# Side-chain changes in a minibinder against a DUF4440 protein

The target is a bacterial DUF4440 domain-containing protein.

Target sequence: MSIDDEILACESALVNAQLTSDVAVLDRLLDDQLVFTAIDGTLASKADDLSLHRSGRLRITKMDPLDRQLLHLGGTSVVSVRMDAEAVMDGAPVTATLRYTRVWHKRSDGWRLVAGHMSTVP

Starting binder: MERRNYTVEVGDHRVEATAVRERLGPNRYRFTLDLRFINRGRSSTGPATVFGDSDDDEEVIRLIRAAANFLMGYRDNQ

A model of the two together, with the target as the first chain:
């Protein structure tokens, strides 16, 4: 399996786990030291993300990837992807077009998401 | 289409929003939001769309808070 195929599988698993709030899969895919930068420039952790899904405050109903670019650097891969997102947050339907930059790092037992940054697309 | 401005507290952020209302039918509204996130004198922006069944200010504020929390990744830790 190519590195392209491995990263696309990771991206697909991540999105599917987000759509189903599968905390067990998210726990496996997200690195314990994940650094995620939110739209306001503040940092969020793996624990923050898992807590939101566990709480039931967030239900993602659509995350359609568009315009995905991959950069492979040996044991590290960078993804830039546009997402047409729909969610219910605290009972409210919200729609936004987002762009993520994600960094996947290969550990002995598989790829882990180690960094991410989300912005909106005008 | 009617434009209204709101200021909403979300966690330790002040969120300023311009909401453009579109009535889709009885008790159905779309609000196109232009959100400005203000954290300790810094700001960033994030467009979003929300839907509600009234245009009362209380409801629009609730919708703004939900959109802000979604975009900030759950910053309103009440």
């Amino acid at each position: 399996m190519s590195i392209d195929d491995e990263i696309l599988a990771c991206e697909s698993a991540l999105v599917n786990a987000q759509l189903t709030s599968d905390v067990a899969v998210l726990d496996r895919l997200l690195d314990d030291q994940l650094v995620f930068t939110a739209i306001d420039g503040t940092l969020a952790s793996k624990a923050d993300d898992l807590s939101l899904h566990r709480s039931g405050r967030l239900r993602i109903t659509k995350m359609d990837p568009l315009d995905r670019q991959l950069l492979h650097l040996g044991g590290t891969s960078v993804v830039s992807v546009r997402m047409d997102a729909e969610a219910v947050m605290d009972g409210a339907p919200v729609t936004a077009t987002l762009r993520y930059t994600r960094v996947w790092h290969k550990r002995s037992d598989g790829w882990r998401l180690v960094a991410g940054h989300m912005s909106t697309v005008p | 289409m009617e434009r209204r401005n709101y200021t909403v507290e979300v966690g330790d952020h002040r969120v300023e929003a311009t909401a453009v209302r579109e009535r889709l039918g009885p008790n159905r509204y779309r609000f196109t939001l232009d959100l400005r996130f203000i954290n300790r004198g810094r700001s960033s922006t994030g467009p979003a769309t929300v839907f509600g069944d009234s245009d009362d200010d209380e409801e629009v504020i609730r919708l703004i808070r939900a959109a802000a929390n979604f975009l900030m990744g759950y910053r309103d830790n009440q």

All structures and shifts in binding described here are computed predictions, untested by experiment.

## Round 1

With p.Val50Ile + p.Tyr74Leu, predicted binding is weaker, so the starting design remains the parent. On binder strand 4, Ile50 keeps target Val94 and adds target Ala92. In the binder loop after the helix, Leu74 only grazes target Leu52, where tyrosine packed. That loss may outweigh the gain.

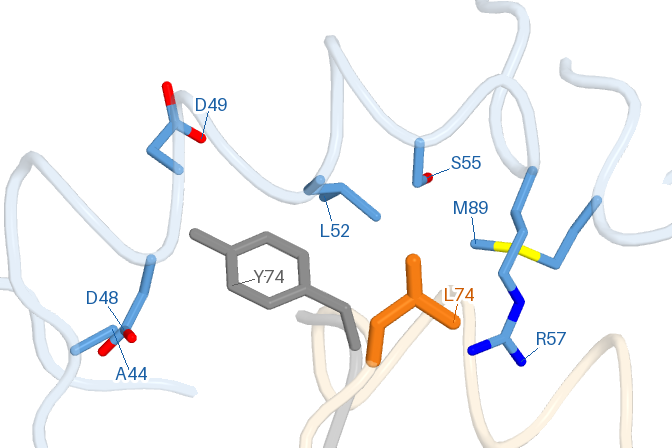
Binder p.Tyr74Leu near target Leu52 and Arg57, with the old side chain gray, the new one orange and target residues blue. In every panel, a dashed line is a polar contact in that particular model; the text follows the consensus of the predictions, so the two can differ.

## Round 2

The pair p.Phe70Val + p.Met72Gln scores far below the parent. From the binder helix, Phe70 reaches a hydrophobic patch of target Leu58, Ala87, Met89, Val94 and Leu98. Valine keeps only target Met89 and Val94, and is probably too small for the patch. Binder Gln72 still meets target Asp40, but binder His13 loses its hold there.

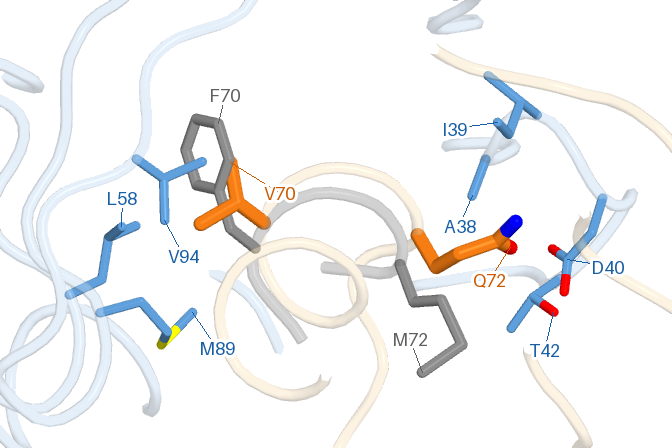
Binder p.Phe70Val + p.Met72Gln near target Asp40, Leu58, Met89 and Val94.

## Round 3

Computed binding goes up with p.His13Thr + p.Asn39His + p.Gly73Tyr, and this design becomes the parent. Where glycine made no lasting contact, the binder's loop residue Tyr73 lies against target Phe36, Ala44 and Met118, plausibly burying nonpolar surface. On the binder strands, His39 gains target Thr42, while Thr13 preserves the hydrogen bond to target Asp40.

New hydrogen bonds also link binder Asn69 to target Asp90, and the backbones of binder Leu71 and Tyr74 to target Ile39 and Arg57, respectively. Some packing on target Met89 and Thr120 is lost. No change is isolated, so none can take sole credit.

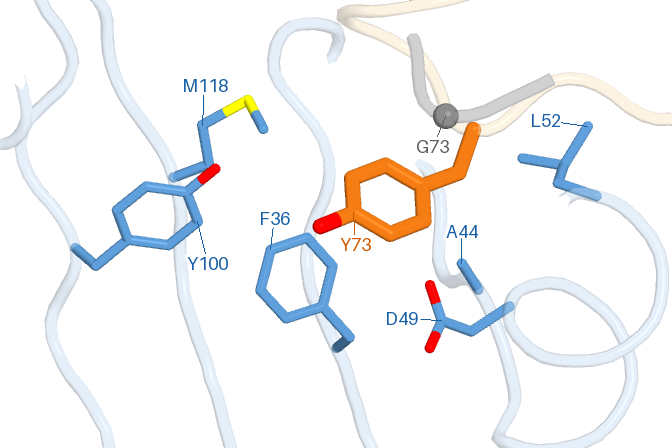
Binder p.Gly73Tyr among target Phe36, Ala44 and Met118.

## Round 4

The variant p.Ala48Leu + p.Asn69Ser is predicted to bind more weakly. Binder Leu48 gains packing on target Ala96. In the binder helix, however, Ser69 seems too short to keep asparagine's packing on target Met89 and hydrogen bond to target Asp90. Binder Thr13 also lets go of target Asp40.

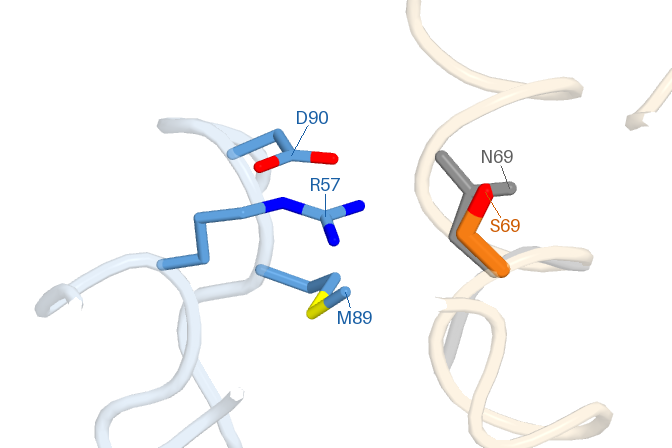
Binder p.Asn69Ser beside target Arg57, Met89 and Asp90.

## Round 5

Together, p.Ala67Gly + p.Leu71Ile are predicted to destabilize the complex. Binder Gly67 lacks the methyl group that rested on target Val94. Binder Ile71 still touches target Ile39 and Thr120 but loses the backbone hydrogen bond to the former. Both replacements favor helices less, which may unsettle this one.

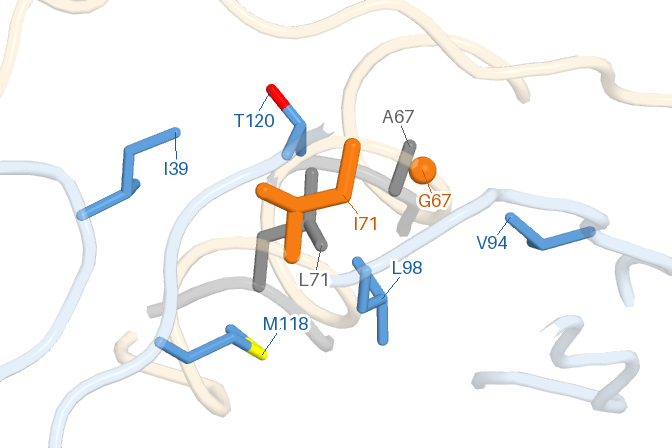
Binder p.Ala67Gly + p.Leu71Ile with target Ile39, Val94 and Thr120.

## Round 6

Predicted binding is much weaker after p.Thr13Val + p.Met72His + p.Tyr73Asn. Binder Asn73 gives up the ring's packing against target Phe36, Ala44 and Met118. Binder Val13 has no hydroxyl to bond with target Asp40, though binder His72 keeps contact there. Either loss could contribute, as could the hydrogen bonds that vanish at binder Asn69, Leu71 and Tyr74.

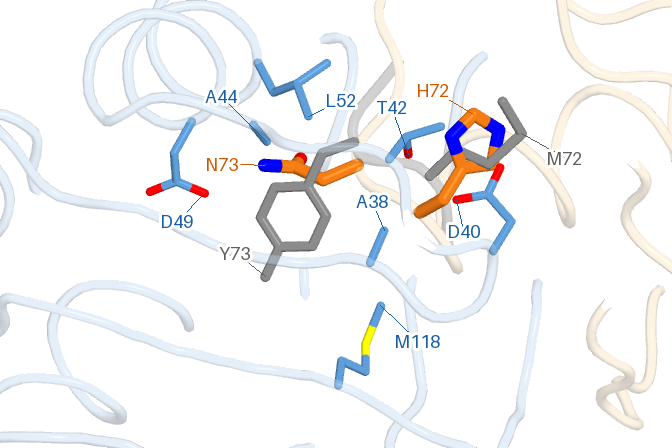
Binder p.Met72His + p.Tyr73Asn near target Asp40, Ala44 and Met118.

## Round 7

Computed binding goes down sharply with p.Phe37Asn + p.His39Met + p.Phe70Asp. No reliable bound arrangement emerges, so the new contacts are unknown. In the parent, binder Phe37 and His39 cover target Ile39, Asp40 and Thr42, and binder Phe70 occupies the hydrophobic patch, where burying aspartate's charge would probably be costly.

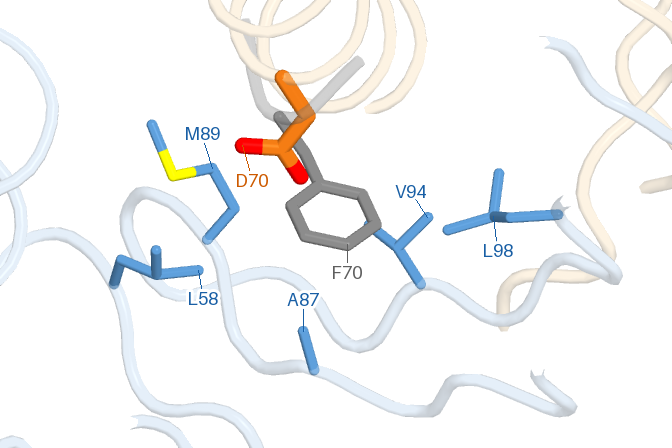
Binder p.Phe70Asp overlaid on the parent's pose, with target Leu58, Met89 and Leu98.

## Round 8

The design carrying p.Ala66Asn + p.Tyr73Phe is predicted to bind far more weakly. Binder Phe73 keeps tyrosine's packing partners, and Asn66 in the binder helix settles against target Ala92, so the local contacts explain little. Elsewhere, binder Phe51 loses target Pro93 and binder Asn69 its bond to target Asp90. The larger, polar asparagine or the missing hydroxyl could be responsible.

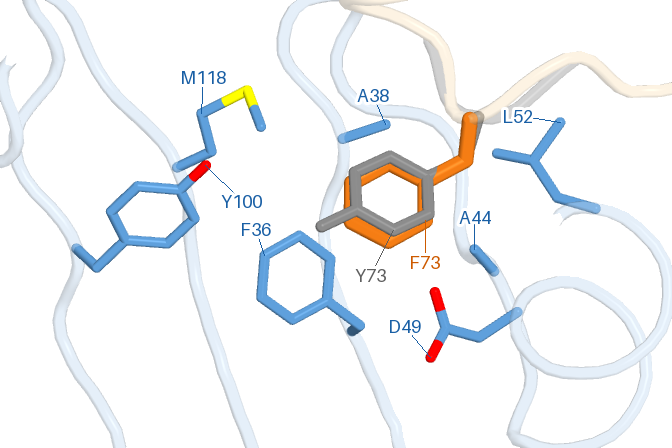
Binder p.Tyr73Phe among target Phe36, Ala44, Asp49 and Met118.

## Round 9

With p.Ala48Val + p.Arg75Ala, the design scores below the parent. Binder position 48 remains at the fringe of contact. In the binder loop, Ala75 still touches target Asp48 and gains a backbone hydrogen bond to target Arg57, but arginine's salt bridge to target Asp48 is gone. Lost side-chain reach may matter as well as lost charge.

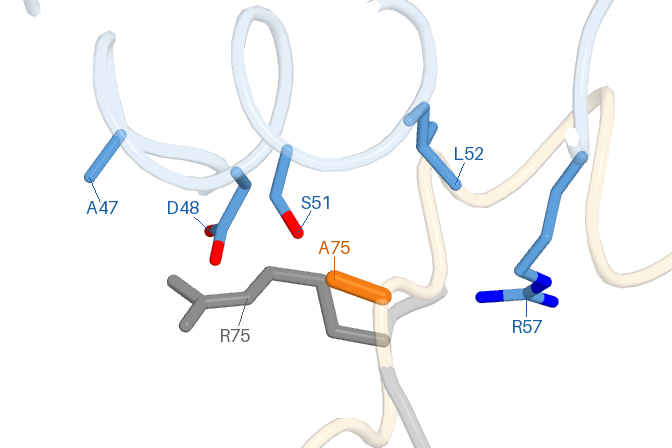
Binder p.Arg75Ala beside target Asp48, Ser51 and Arg57.

## Round 10

The changes p.Gly46Glu + p.Ala48Asn + p.Leu63Met are predicted to destabilize the complex greatly. Binder Glu46 and Asn48 gain hydrogen bonds to the target backbone at Thr97 and Thr95, while binder position 63 stays marginal. Yet binder Thr49 and Phe51 lose backbone pairing with target Thr95 and Pro93. The new bonds appear to be poor compensation for that strand pairing.

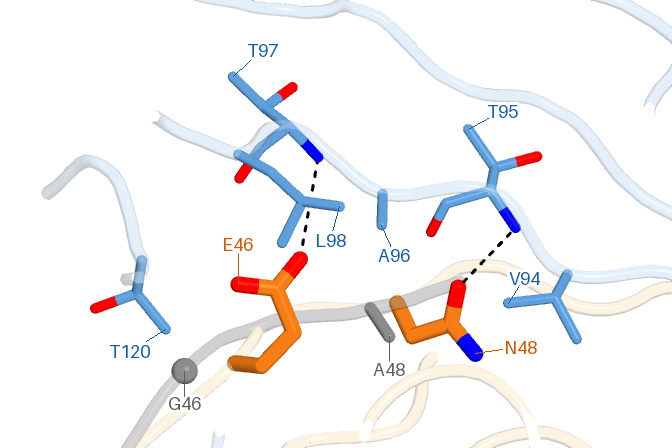
Binder p.Gly46Glu + p.Ala48Asn along target Thr95, Thr97 and Thr120.

## Round 11

The variant p.Pro47Val + p.Asn77Asp is predicted to bind more tightly and becomes the parent. On binder strand 4, Val47 trades proline's contact with target Val121 for packing on target Pro122 and a backbone hydrogen bond to target Thr120. Valine suits strands and, unlike proline, has a backbone NH, which may help. Binder position 77 has no stable contact before or after, though a contribution cannot be excluded.

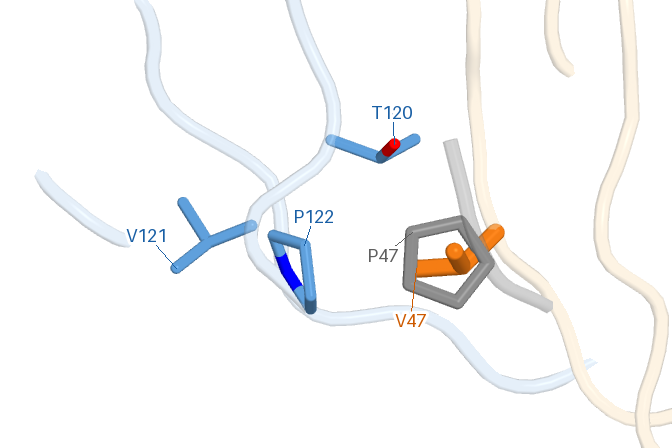
Binder p.Pro47Val beside target Thr120, Val121 and Pro122.

## Round 12

After p.Ser44Met + p.Phe51Tyr + p.Phe70Arg, predicted binding is far weaker. The binder cannot be placed with confidence. Judging from the parent, arginine would bring charge into the hydrophobic patch, and methionine would remove the hydroxyl of binder Ser44, which bonds to the backbone of target Ile39.

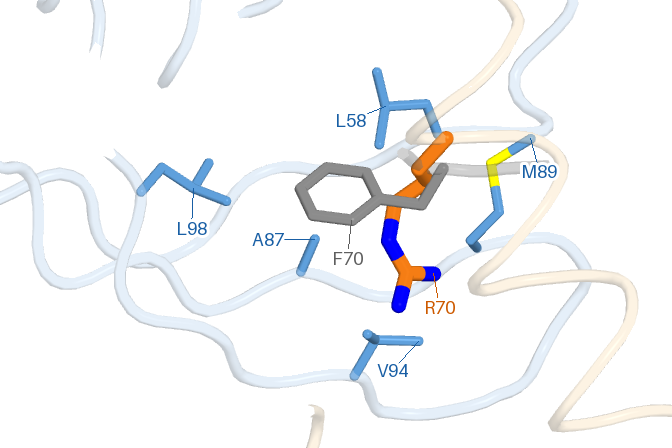
Binder p.Phe70Arg overlaid on the parent's pose, with target Leu58, Ala87 and Leu98.

## Round 13

The combination p.Asn69Thr + p.Leu71Pro scores far below the parent. Its binding geometry is uncertain. In the parent, binder Asn69 bonds to target Asp90, and binder Leu71 nestles against target Ile39, Met118 and Thr120. Proline probably distorts the helix that presents both side chains.

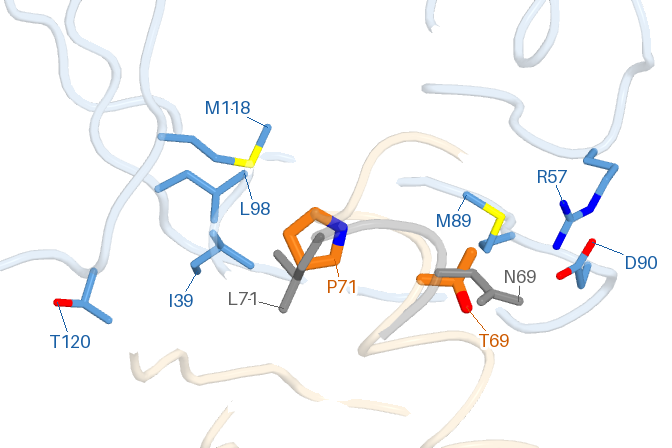
Binder p.Asn69Thr + p.Leu71Pro with target Ile39, Asp90 and Met118.

## Round 14

Computed binding goes down steeply with p.Thr13Phe + p.Val50Gln. Binder Phe13 touches target Asp40 without threonine's hydrogen bond. Binder Gln50 sets a longer, polar side chain against target Val94, and neighboring binder Phe51 loses its backbone bond to target Pro93. Binder His39 and Ser44 lose contacts too, suggesting disruption around both changes.

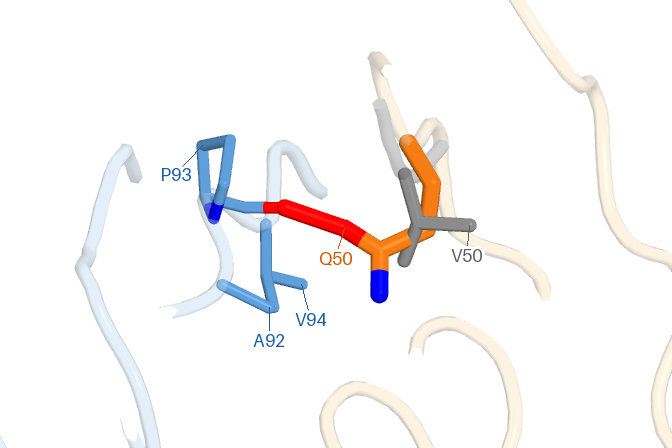
Binder p.Val50Gln near target Ala92, Pro93 and Val94.

## Round 15

Predicted binding is weaker for p.Ser44Arg + p.Val50Met. Binder Arg44 exchanges serine's bond to target Ile39 for one to target His117, and leans on target Asp40 and Gly41. Binder Met50 extends to target Pro93, which binder Phe51 leaves. The longer side chains may gain contacts by displacing better ones.

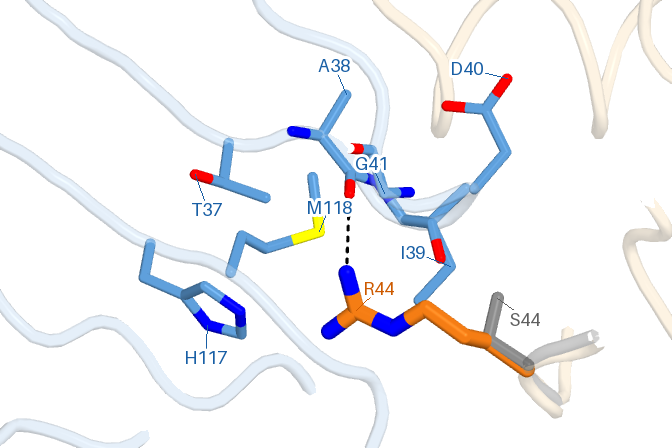
Binder p.Ser44Arg with target Ile39, Asp40, Gly41 and His117.

## Round 16

With p.Val50Thr + p.Arg75Met, predicted binding is about unchanged, and the parent is kept. Binder Thr50 swaps packing on target Val94 for a hydrogen bond to the backbone of target Pro93. Binder Met75 loses arginine's polar bonds to target Asp48 and Ser51 but lies against both and adds target Leu52. The salt bridge thus seems replaceable, unless the changes offset each other.

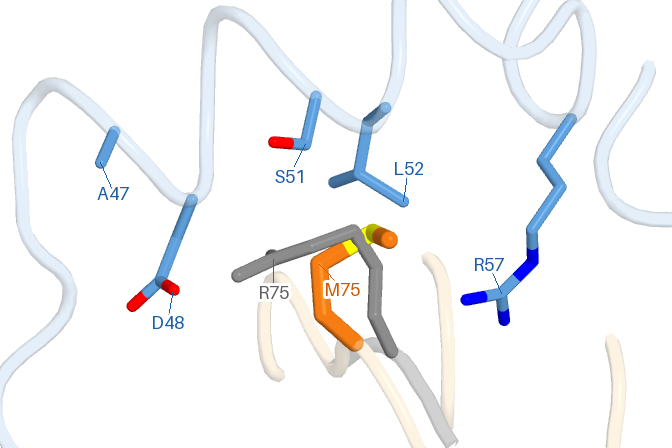
Binder p.Arg75Met beside target Asp48, Ser51 and Leu52.

## Round 17

The pair p.Thr13Tyr + p.Phe70Tyr is predicted to destabilize the complex. Binder Tyr70 stays on the hydrophobic patch but trades target Leu98 for Val94, perhaps to accommodate its hydroxyl. Binder Tyr13 bonds to target Asp40 and Thr42, yet binder Phe37, His39 and Ser44 lose contacts in that region, possibly through crowding.

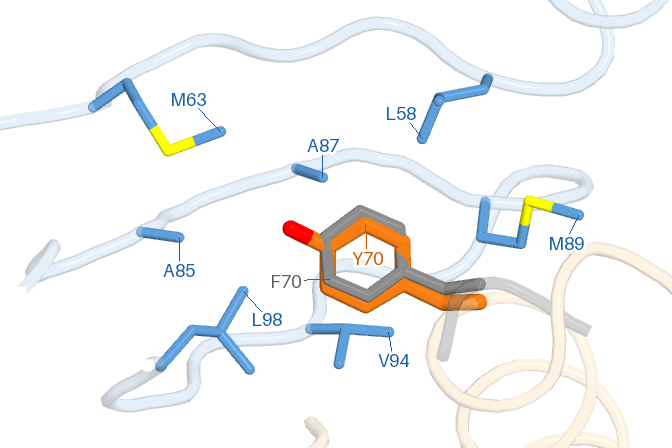
Binder p.Phe70Tyr among target Leu58, Ala87, Val94 and Leu98.

## Round 18

A binder with p.Phe37Arg + p.His39Ile is predicted to bind much more weakly. On binder strand 3, Arg37 gains a salt bridge to target Asp40 but leaves target Ile39, and the new isoleucine loses histidine's contact with target Thr42. Binder Thr13 and Ser44 lose their hydrogen bonds. Charge pairing apparently cannot replace this network.

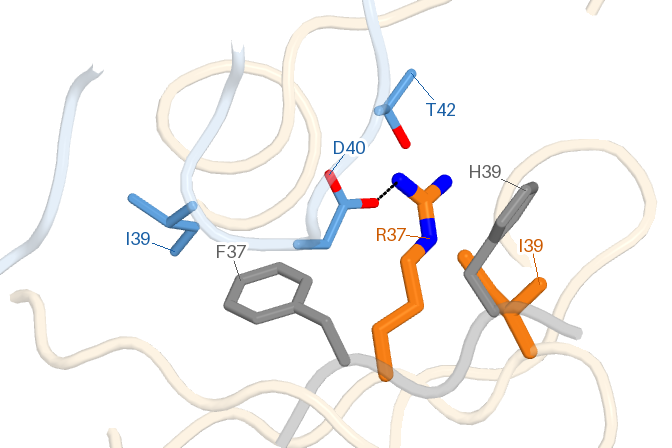
Binder p.Phe37Arg + p.His39Ile facing target Ile39, Asp40 and Thr42.

## Round 19

Computed binding goes down with p.Val47Thr + p.Arg62Glu + p.Ala66Ile. Binder Thr47 keeps the backbone bond to target Thr120 but loses target Pro122. In the binder helix, Glu62 drops arginine's hydrogen bond to the backbone of target Asp90, whose charge may repel it. Binder Ile66 spreads from target Met89 onto Asp90 and Ala92, without a net benefit.

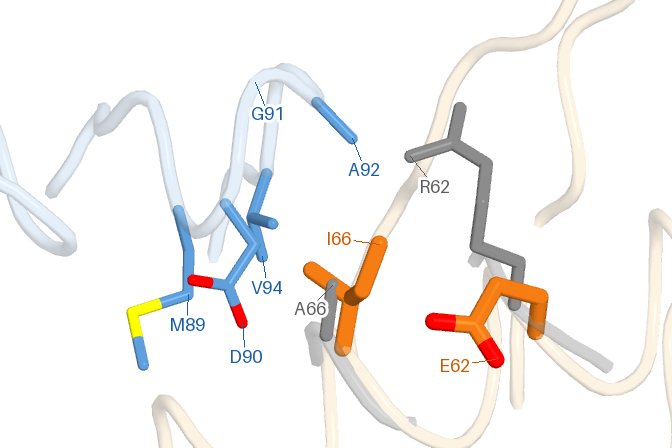
Binder p.Arg62Glu + p.Ala66Ile near target Met89, Asp90 and Ala92.

## What the predictions favor

The best design comes from round 11 and carries p.His13Thr + p.Asn39His + p.Pro47Val + p.Gly73Tyr + p.Asn77Asp. Its predicted binding is much stronger than that of the starting design, and its interface is modelled with confidence.

Final binder: MERRNYTVEVGDTRVEATAVRERLGPNRYRFTLDLRFIHRGRSSTGVATVFGDSDDDEEVIRLIRAAANFLMYYRDDQ

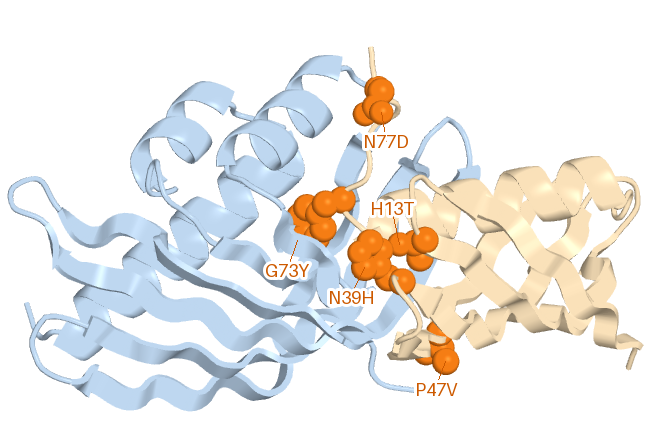
The final complex, with the target pale blue, the binder pale orange and side chains that differ from the start as orange spheres.

Because changes come in groups, preferences at single positions are inferences. The predictions favor large hydrophobic anchors on the binder: Phe70 against target Leu58, Ala87, Met89 and Leu98; Leu71 against target Ile39, Met118 and Thr120; and Tyr73 against target Phe36, Ala44 and Met118.

They also favor backbone hydrogen bonds from binder Val47, Thr49 and Phe51 to target Thr120, Thr95 and Pro93, with a compact residue at binder position 50. Around target Ile39, Asp40 and Thr42, the preferred binder combines small hydrogen bonders, Thr13 and Ser44, with the rings of Phe37 and His39. Binder Arg62 and Asn69 supply hydrogen bonds to target Asp90, and a long side chain appears to suit binder position 75.

The changes to avoid in the binder are a small or charged residue at 70, loss of tyrosine at 73, glycine or proline in the helix, and bulkier or more polar side chains that gain a contact at the expense of existing backbone bonds.